# Nanobody replacements against a Terriglobales AhpD domain protein

The starting design was a 126-residue nanobody set against an alkylhydroperoxidase AhpD domain protein from Terriglobales. All structures and changes in binding described here were computed, not measured.

Target sequence: MTSEFATNSPQQETQQQHRAVPSSSNLPLVEEDSASEEVRALFGKYRETFGRNDLPGIVLCFATHAPMLRGMLEIAEGLLFVDTHLTRRQKEMIATFVSVQNACPYCADSHSYLFRAEGGSTELLCALRKAETDSPQFTPAEQELLRLCSRVNGDSHSVRPADMERARKAGWNEAQIAEAVHITALFAAFNRIANAFGLSSPYPNGLEGQP

Starting nanobody: EVQLVESGGGLVQAGDSLRLSCTASGRTSDVLAMAWFRQAPGKEREFVSVIILAVGDTDYADSVRGRFSISADSAKNTVYLQMNSLKPEDTAVYYCAVRESGTFLGLYKEKEYSHWGQGTQVTVSS

Computed backbone of the complex, before any changes:
């Protein structure tokens, strides 16, 4: 005798944050079935490396050019989606902050999710999504790091040695500061690509906190 | 340090249901995700399901999608795996695992999990 009431629960569906199928309004995304053999091989490498079957919209934007996709995968594996001198949570904090400043809904929502998945608090995410460096939700060290990232993102030609010294005095070492600079610039580039393609947020119903 | 104890395994017939439990104890404040893996005789251990605790999102191996569901009870530090419409191919030792830090999307990969339970046997007879 088997259980006859293996029914779908409406609550199960409403409690999950499903990613939407990628879509773009301005430039077409690469379709896997029509992609070159080289690009399809890079999609396979993405799946193997990150253990994820669905291809993110930003990956489909890069895929118009194999060297762009190849370079992005190298950076993602080696710098963005691993602990290095900065932790994964710290990297997602920078990514979210920069993406909000650049008004990239795809990137801001994607990295808001990832920040939370890495243990970032709802309160801290709220501060990040307002793009506020002075929020008391940030530690003093985090405030100084985000101030540096804000300046690099919005006014990089005006960065001075004093900006670096403030980050050092807050406790960040040279490798951490350099990583923050690289991650800021990379996300600014990704924000511009996603926005220019018109890439829709992967969370069309928004990101929901779990009360 | 985190300790994990699985329970709920057993012998059932094809088409039956089982519910596995995994209770975490110790320093649970850094637990970011909890997952189920399984190992059939003579095979490598494979991913079954994961829940990302802070956001409540879940994922499943294709072989179990639609039949299994994972849930968490944070008050009890416990995750559950509800296994419906069981098949002989589901026969395995089922392991609970905890992710504290690592890569964000590699949740299928054993290397992302820092602590493991001893496992509970599930046997599905035809």
């Amino acid at each position: 005798m088997t259980s006859e009431f293996a029914t779908n629960s409406p609550q199960q569906e409403t409690q999950q944050q499903h990613r939407a199928v990628p879509s773009s309004s301005n430039l077409p995304l690469v379709e896997e079935d029509s992609a070159s053999e080289e690009v399809r091989a890079l999609f396979g490498k993405y799946r193997e490396t990150f253990g994820r079957n669905d291809l993110p919209g930003i990956v489909l934007c890069f895929a118009t050019h194999a060297p762009m996709l190849r370079g992005m995968l190298e950076i993602a594996e080696g710098l963005l989606f691993v602990d290095t001198h900065l932790t994964r949570r710290q990297k997602e904090m920078i990514a979210t902050f920069v993406s909000v400043q650049n008004a990239c809904p795809y990137c801001a929502d994607s990295h808001s999710y990832l920040f939370r998945a890495e243990g970032g608090s709802t309160e801290l995410l709220c501060a990040l999504r307002k793009a506020e460096t002075d929020s008391p939700q940030f530690t003093p060290a985090e405030q100084e790091l985000l101030r540096l990232c804000s300046r690099v993102n919005g006014d990089s030609h005006s960065v001075r040695p004093a900006d670096m010294e403030r980050a050092r005095k807050a406790g960040w070492n040279e490798a951490q500061i350099a990583e923050a600079v690289h991650i800021t610039a990379l996300f600014a580039a990704f924000n511009r690509i996603a926005n220019a393609f018109g890439l829709s947020s992967p969370y069309p119903n928004g990101l929901e906190g779990q009360p | 340090e985190v300790q994990l104890v699985e329970s709920g395994g057993g012998l059932v017939q094809a088409g039956d249901s089982l519910r596995l439990s995994c209770t975490a104890s110790g320093r649970t404040s850094d637990v970011l995700a909890m997952a189920w893996f399984r190992q059939a005789p003579g095979k490598e251990r494979e991913f079954v399901s994961v829940i990302i605790l802070a956001v409540g999102d879940t994922d499943y191996a294709d072989s179990v999608r639609g039949r299994f569901s994972i849930s968490a009870d944070s008050a009890k530090n416990t995750v559950y795996l509800q296994m419906n419409s069981l098949k002989p191919e589901d026969t395995a030792v089922y392991y609970c695992a905890v992710r504290e830090s690592g890569t964000f999307l590699g949740l299928y990969k054993e290397k992302e999990y820092s602590h493991w339970g001893q496992g509970t046997q599930v046997t599905v007879s035809s």

Numbering runs sequentially along each chain, without an antibody scheme. The nanobody's CDR2 lay against the target helix bearing Tyr113, Arg116, Ala117 and Glu118, and also reached target Gln17. Leu32 of CDR1 rested on that helix's Glu118, which formed a salt bridge with Arg99 of CDR3. Further along, CDR3 met target Glu48, Phe50 and Gly51.

## A54N

Ala54 in CDR2 leaned on target Arg116 and hydrogen-bonded to it through its backbone. Predicted affinity rose with this replacement, which was kept. Asn54 preserved those contacts and added hydrogen bonds to the target backbone at Arg116 and Gly120. An amide probably suits the exposed backbone where this helix ends. The pose also shifted, bringing binder Thr103 to target Glu118.

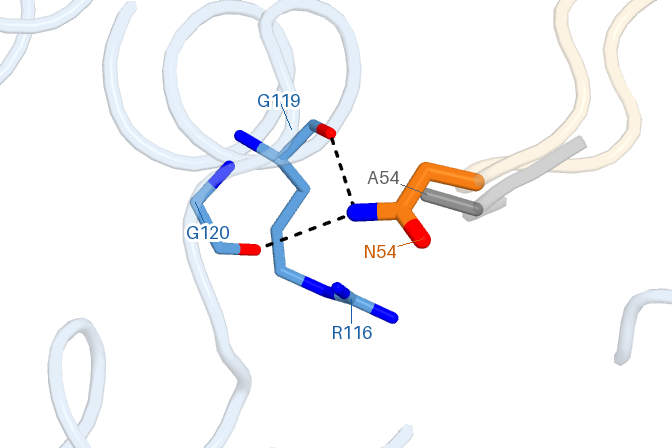
A54N beside target Arg116, Gly119 and Gly120, with the old side chain gray, the new one orange and the target blue. These views use one predicted model apiece and draw its polar contacts as dashes; some don't hold up in repeat predictions, and the text doesn't count them.

## E100Y, T103V and Y108L

In CDR3, Glu100 had no stable contact, Thr103 hydrogen-bonded to target Glu118, and Tyr108 touched and hydrogen-bonded to target Gly51. The mutant outperformed in silico and became the best design so far. Val103 kept a backbone bond to Glu118 and packed against target Ala117, while Tyr100 and Leu108 held nothing steadily. Binder Ser101 gained a hydrogen bond to target Asp83. Either gain may have helped, but no replacement was isolated.

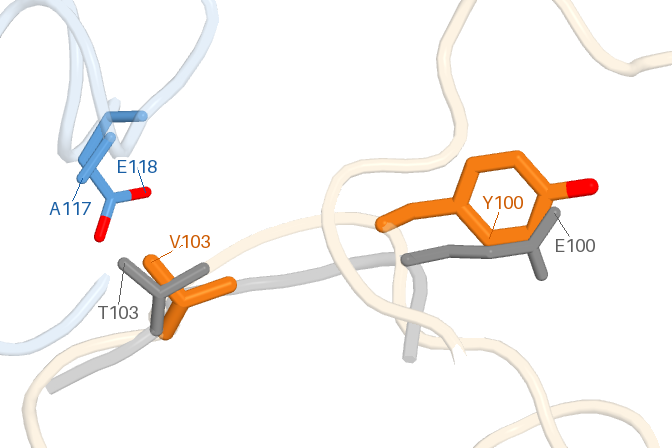
T103V and E100Y, with target Ala117 and Glu118.

## I52V, G102V and F104I

Ile52 in CDR2 covered target Ala117. In CDR3, Gly102 made a backbone bond to target Glu118, and Phe104 nestled among target Phe50, Arg52, Phe81 and Leu114. The modelled interface deteriorated sharply. No reliable pose emerged, so lost packing or crowding at the former glycine are only guesses.

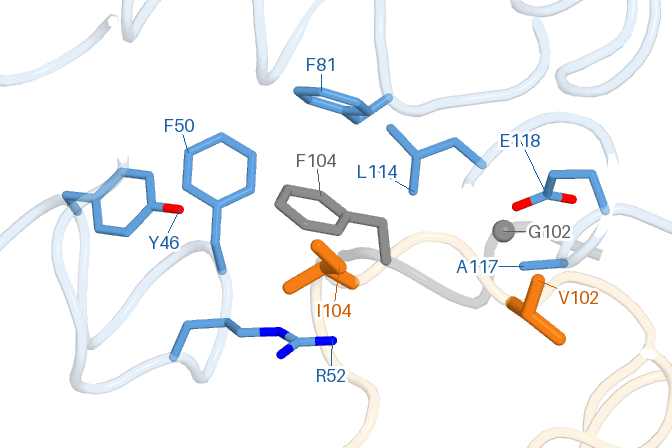
F104I and G102V near target Phe50, Arg52, Phe81, Leu114 and Glu118.

## F104I

Here the replacement of Phe104, with the same four target neighbours, came alone. Predicted affinity fell. Of those neighbours, Ile104 reached only Leu114, suggesting that the smaller side chain underfilled the site in this version of the loop. The milder loss implies that I52V or G102V contributed to the previous result.

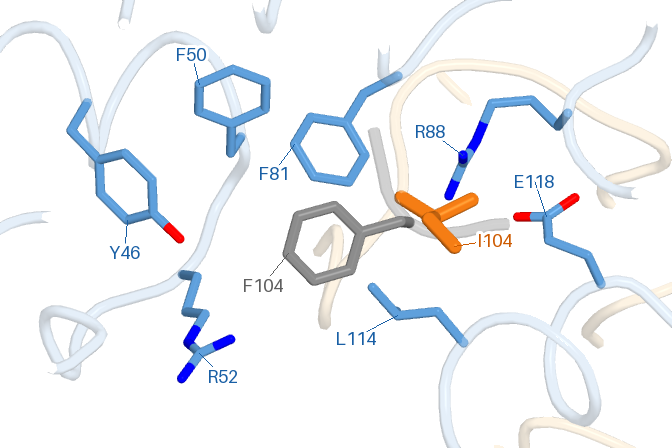
F104I among target Phe50, Arg52, Phe81 and Leu114.

## K111E

Lys111 in CDR3 had no lasting contact with the target. Reversing its charge left predicted affinity essentially unchanged, and the mutant was not kept. Glu111 also stayed off the target, although a shifted pose let binder Thr58 hydrogen-bond to target Gln16.

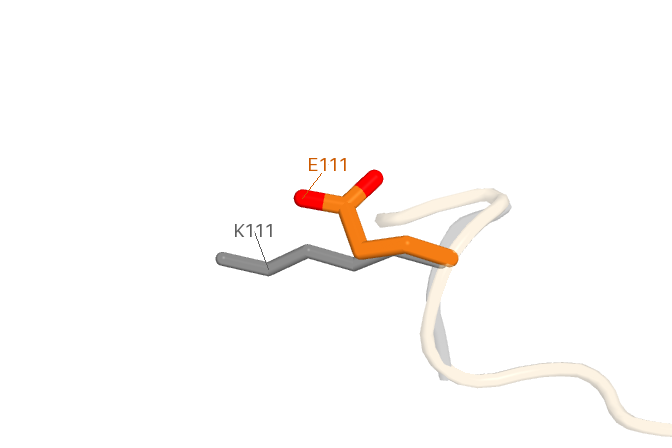
K111E, with no target residue near enough to draw.

## S101R and L105V

Both positions lie in CDR3, where Ser101 hydrogen-bonded to target Asp83 and Leu105 lay against target Thr49, Phe50, Glu77 and Phe81. This mutant underperformed badly in silico and could not be placed with confidence. Arginine may have been too bulky despite its complementary charge, or valine too short.

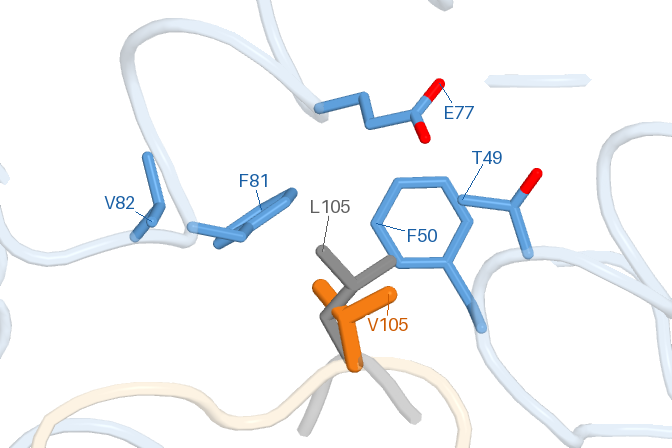
L105V with target Thr49, Phe50, Glu77 and Phe81.

## E110P and E112K

Neither CDR3 glutamate touched the target steadily. The modelled interface improved, and both replacements were carried forward. Pro110 and Lys112 made no steady contacts either, but the pose moved so that binder Phe104 met target Ala117 and binder Leu108 met target Gly51. A stiffer loop or reduced negative charge might have acted indirectly.

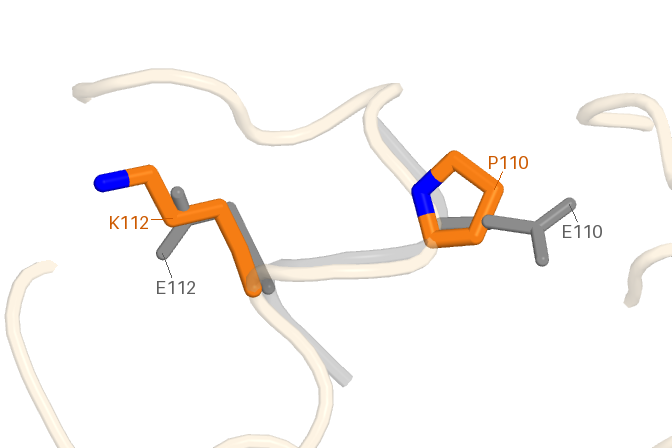
E110P and E112K, with no target residue within drawing range.

## F104I with Pro110 and Lys112 present

Binder Phe104 now contacted target Phe81, Tyr113, Leu114 and Ala117. With isoleucine there, predicted affinity fell. Ile104 retained only Ala117, while binder Leu105 lost target Glu77 and binder Gly106 lost a backbone bond to target Thr49. The ring seemed to support the neighbouring stretch of this loop too.

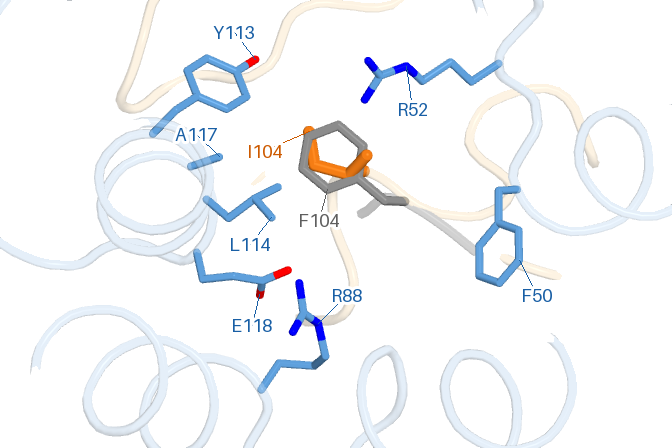
F104I near target Tyr113, Leu114 and Ala117.

## V55N

Val55 in CDR2 sat across target Tyr113, Arg116 and Ala117. The replacement caused a large fall in predicted affinity. Asn55 kept Ala117 and touched target Pro211, but left Tyr113 and Arg116. A polar amide is probably a poor cover for the tyrosine ring and the arginine's aliphatic stem.

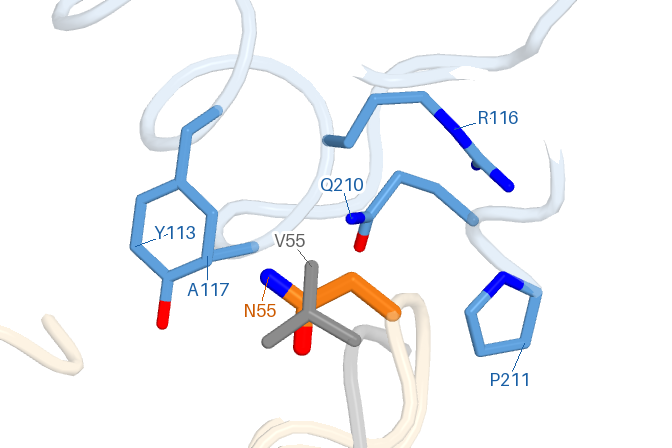
V55N with target Tyr113, Arg116, Ala117 and Pro211.

## R99G, F104I and L107I

By now Arg99, like its CDR3 neighbour Leu107, had no steady contact, while Phe104 still touched target Phe81, Tyr113, Leu114 and Ala117. The mutant outperformed the best design so far in silico and replaced it. Ile104 packed against target Ala117 and Glu118, and Gly99 and Ile107 stayed unengaged. Binder residues 102 and 103 lost their backbone bonds to Glu118, so the contacts do not explain the gain. Since F104I alone had hurt, its companions may have reshaped the loop to accommodate it.

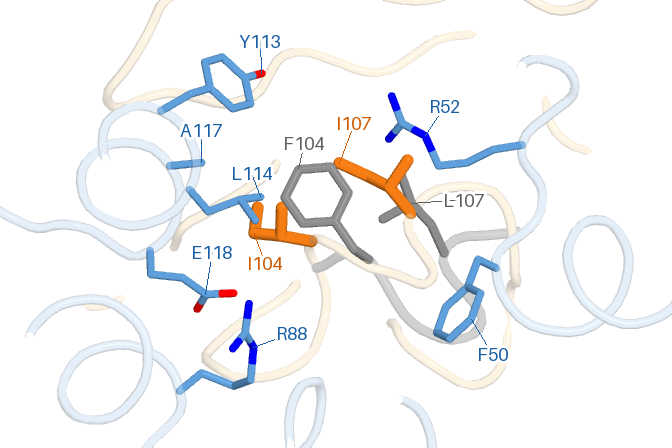
F104I and L107I, with target Leu114, Ala117 and Glu118.

## N54D and L105K

Binder Asn54 bonded to the target backbone at Arg116 and Gly120, and binder Leu105 rested on target Phe81. Predicted affinity fell steeply, with no trustworthy pose. Aspartate cannot donate hydrogen bonds as an amide does, and lysine would bring charge to an aromatic contact, so either could be responsible.

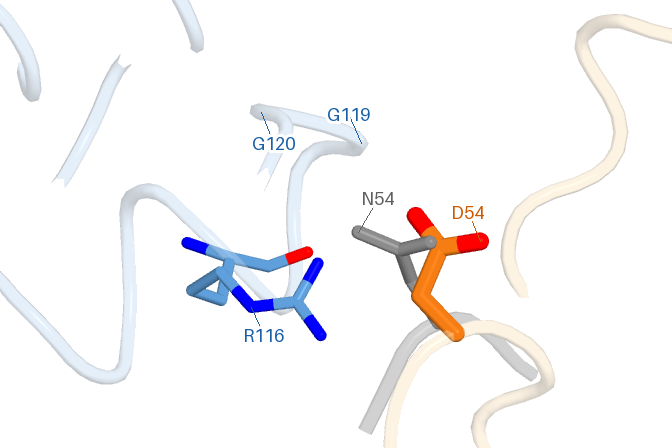
N54D laid onto the earlier design's pose, beside target Arg116, Gly119 and Gly120.

## N54Y and S101H

This pair replaced the same asparagine and the serine bonded to target Asp83. The modelled interface deteriorated severely. Tyr54 kept its own backbone bond to Arg116 but lost the bonds to the target's backbone, and His101 only grazed Asp83. New contacts near the target's N-terminus, including Phe5 and Ala6, apparently could not compensate.

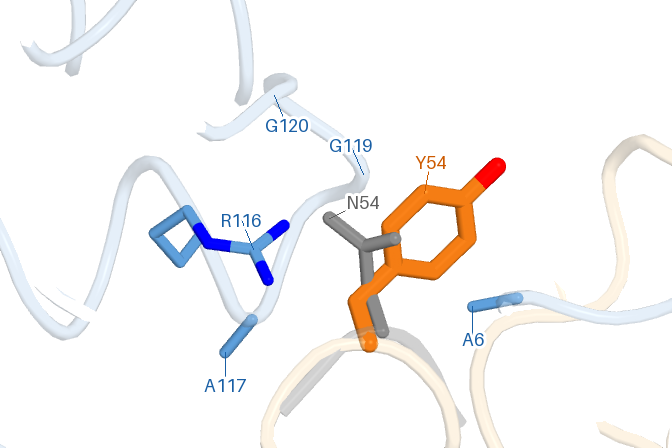
N54Y with target Ala6, Arg116, Gly119 and Gly120.

## L32A and L108R

Leu32 in CDR1 pressed on target Glu118, whereas Leu108 in CDR3 merely brushed target Gly51. The mutant underperformed in silico. Ala32 just reached target Ala117, and Arg108 found no steady partner. Lost packing at position 32 is a plausible, unisolated cause.

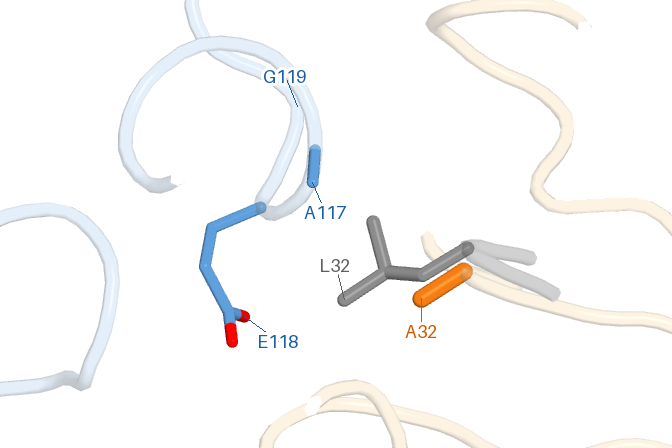
L32A near target Ala117 and Glu118.

## N54E, T58N and I104Y

Besides Asn54 at the helix end, this mutant changed CDR2's Thr58, backbone-bonded to target Gln16, and Ile104, packed on target Ala117 and Glu118. Predicted affinity fell a long way. Glu54 formed a salt bridge with target Arg116, and Tyr104 hydrogen-bonded to target Arg52. However, the bonds from position 54 to the target backbone vanished and Asn58 scarcely touched Gln16, losses that may have outweighed the new pairings.

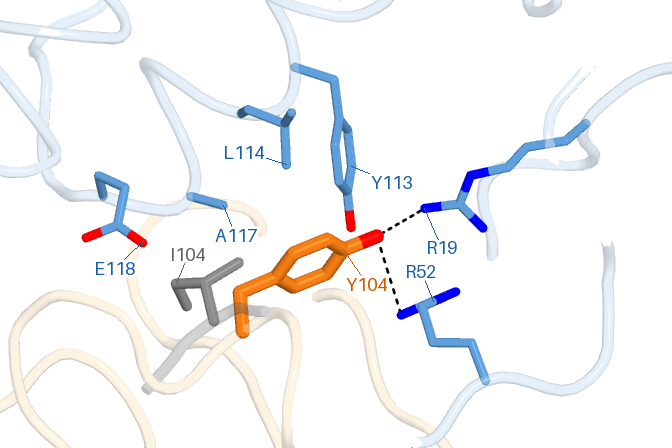
I104Y with target Arg52, Leu114, Ala117 and Glu118.

## D57T, G106A and L108I

Asp57 in CDR2 packed against and hydrogen-bonded to target Tyr113, while Gly106 and Leu108 in CDR3 skimmed target Phe50 and Gly51, respectively. The modelled interface deteriorated. Thr57 nevertheless kept both interactions, Ala106 remained marginal and Ile108 settled on Gly51, so the contacts offer no clear explanation.

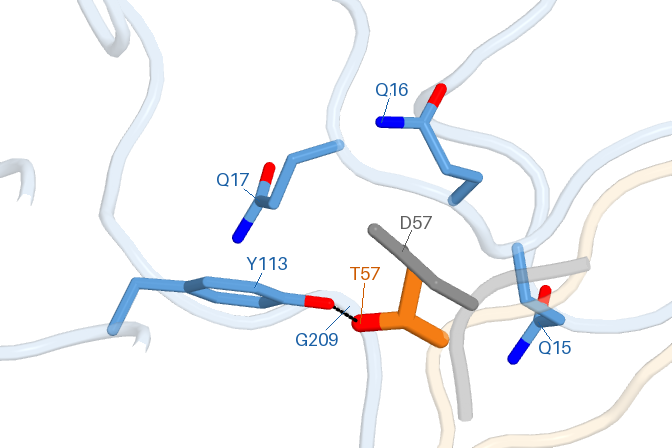
D57T beside target Gln16 and Tyr113.

## L32F, D57Q and T58D

These binder positions held target Glu118, Tyr113 and Gln16, respectively. In silico, the mutant underperformed by a wide margin. Phe32 added target Ala117, Gln57 kept its hydrogen bond but lost its packing, and Asp58 let go of Gln16. Binder Ile52 also lost Ala117, and Asn54 lost its bonds to Arg116, suggesting that CDR2 had been displaced.

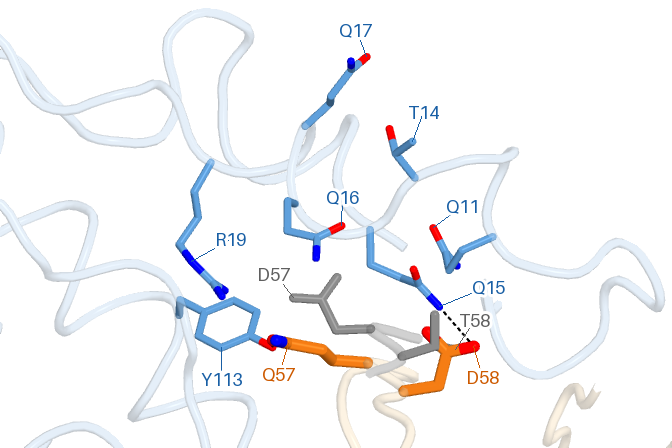
D57Q and T58D near target Gln15, Gln16 and Tyr113.

## N54V

Binder Asn54 hydrogen-bonded to target Arg116 and Gly120 and packed against Arg116 and Gly119. Replacing it alone lowered predicted affinity. Val54 only leaned on Arg116, with no hydrogen bonds. Together with A54N, this suggests that the amide itself matters here.

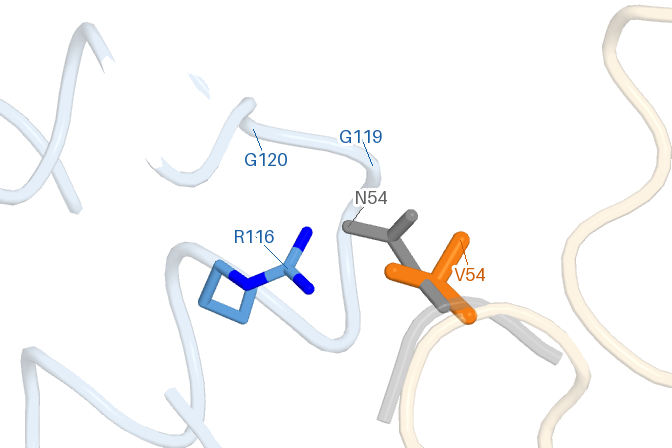
N54V beside target Arg116, Gly119 and Gly120.

## G102S, L105W and K109R

In CDR3, Gly102 lightly touched target Arg88 and Glu118, Leu105 lay on target Phe81, and Lys109 bonded to the backbone of target Glu48. The mutant underperformed in silico. Trp105 spread across target Phe50, Arg52, Phe81 and Leu114, Arg109 kept the bond, and Ser102 made only glancing contacts. This broader footprint does not account for the loss.

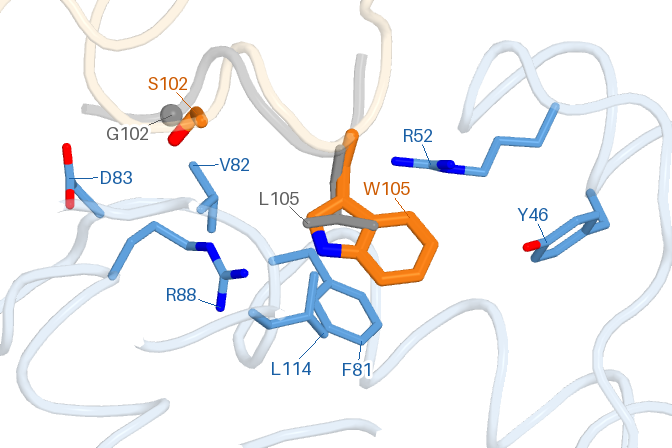
L105W and G102S with target Arg52, Phe81, Asp83, Arg88 and Leu114.

## The final design

The best design overall carried A54N, R99G, E100Y, T103V, F104I, L107I, Y108L, E110P and E112K. Its predicted affinity was far above the starting design's, and its interface was modelled with confidence.

Final nanobody: EVQLVESGGGLVQAGDSLRLSCTASGRTSDVLAMAWFRQAPGKEREFVSVIILNVGDTDYADSVRGRFSISADSAKNTVYLQMNSLKPEDTAVYYCAVGYSGVILGILKPKKYSHWGQGTQVTVSS

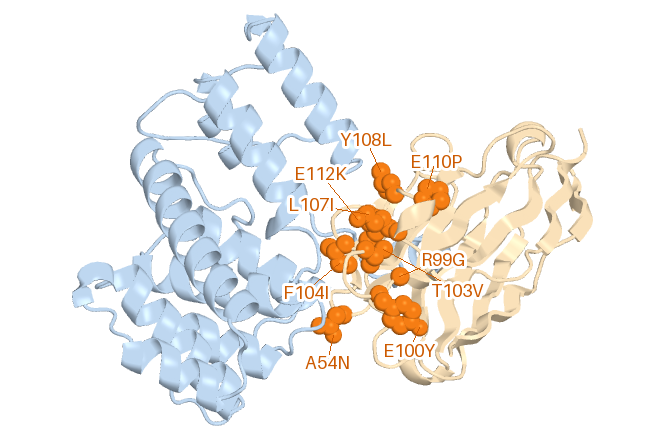
The final complex, with the target pale blue, the binder pale orange and side chains that differ from the start as orange spheres.

## What this target wants

The predictions favor a binder that covers the target helix from Tyr113 to Glu118 and hydrogen-bonds to the backbone at its end. The clearest preferences are in CDR2: an amide, Asn54, facing target Arg116 and Gly120, and a nonpolar Val55 over Tyr113 and Arg116. Binder Leu32, Ile52 and Ile104 supply aliphatic packing on target Ala117 and Glu118. Position 104 depends on its loop, since isoleucine was favored over phenylalanine only alongside R99G and L107I.

Around this core, the models favor keeping binder Asp57 on target Tyr113, Thr58 on Gln16, Ser101 on Asp83, Leu105 on Phe81 and Lys109 on the Glu48 backbone, though none was varied alone. They argue against losing the amide at 54 or putting one at 55 and, less directly, against bulk at 101 or 102. Extra contacts or a new salt bridge did not guarantee higher predicted affinity, while some CDR3 changes away from the target raised it.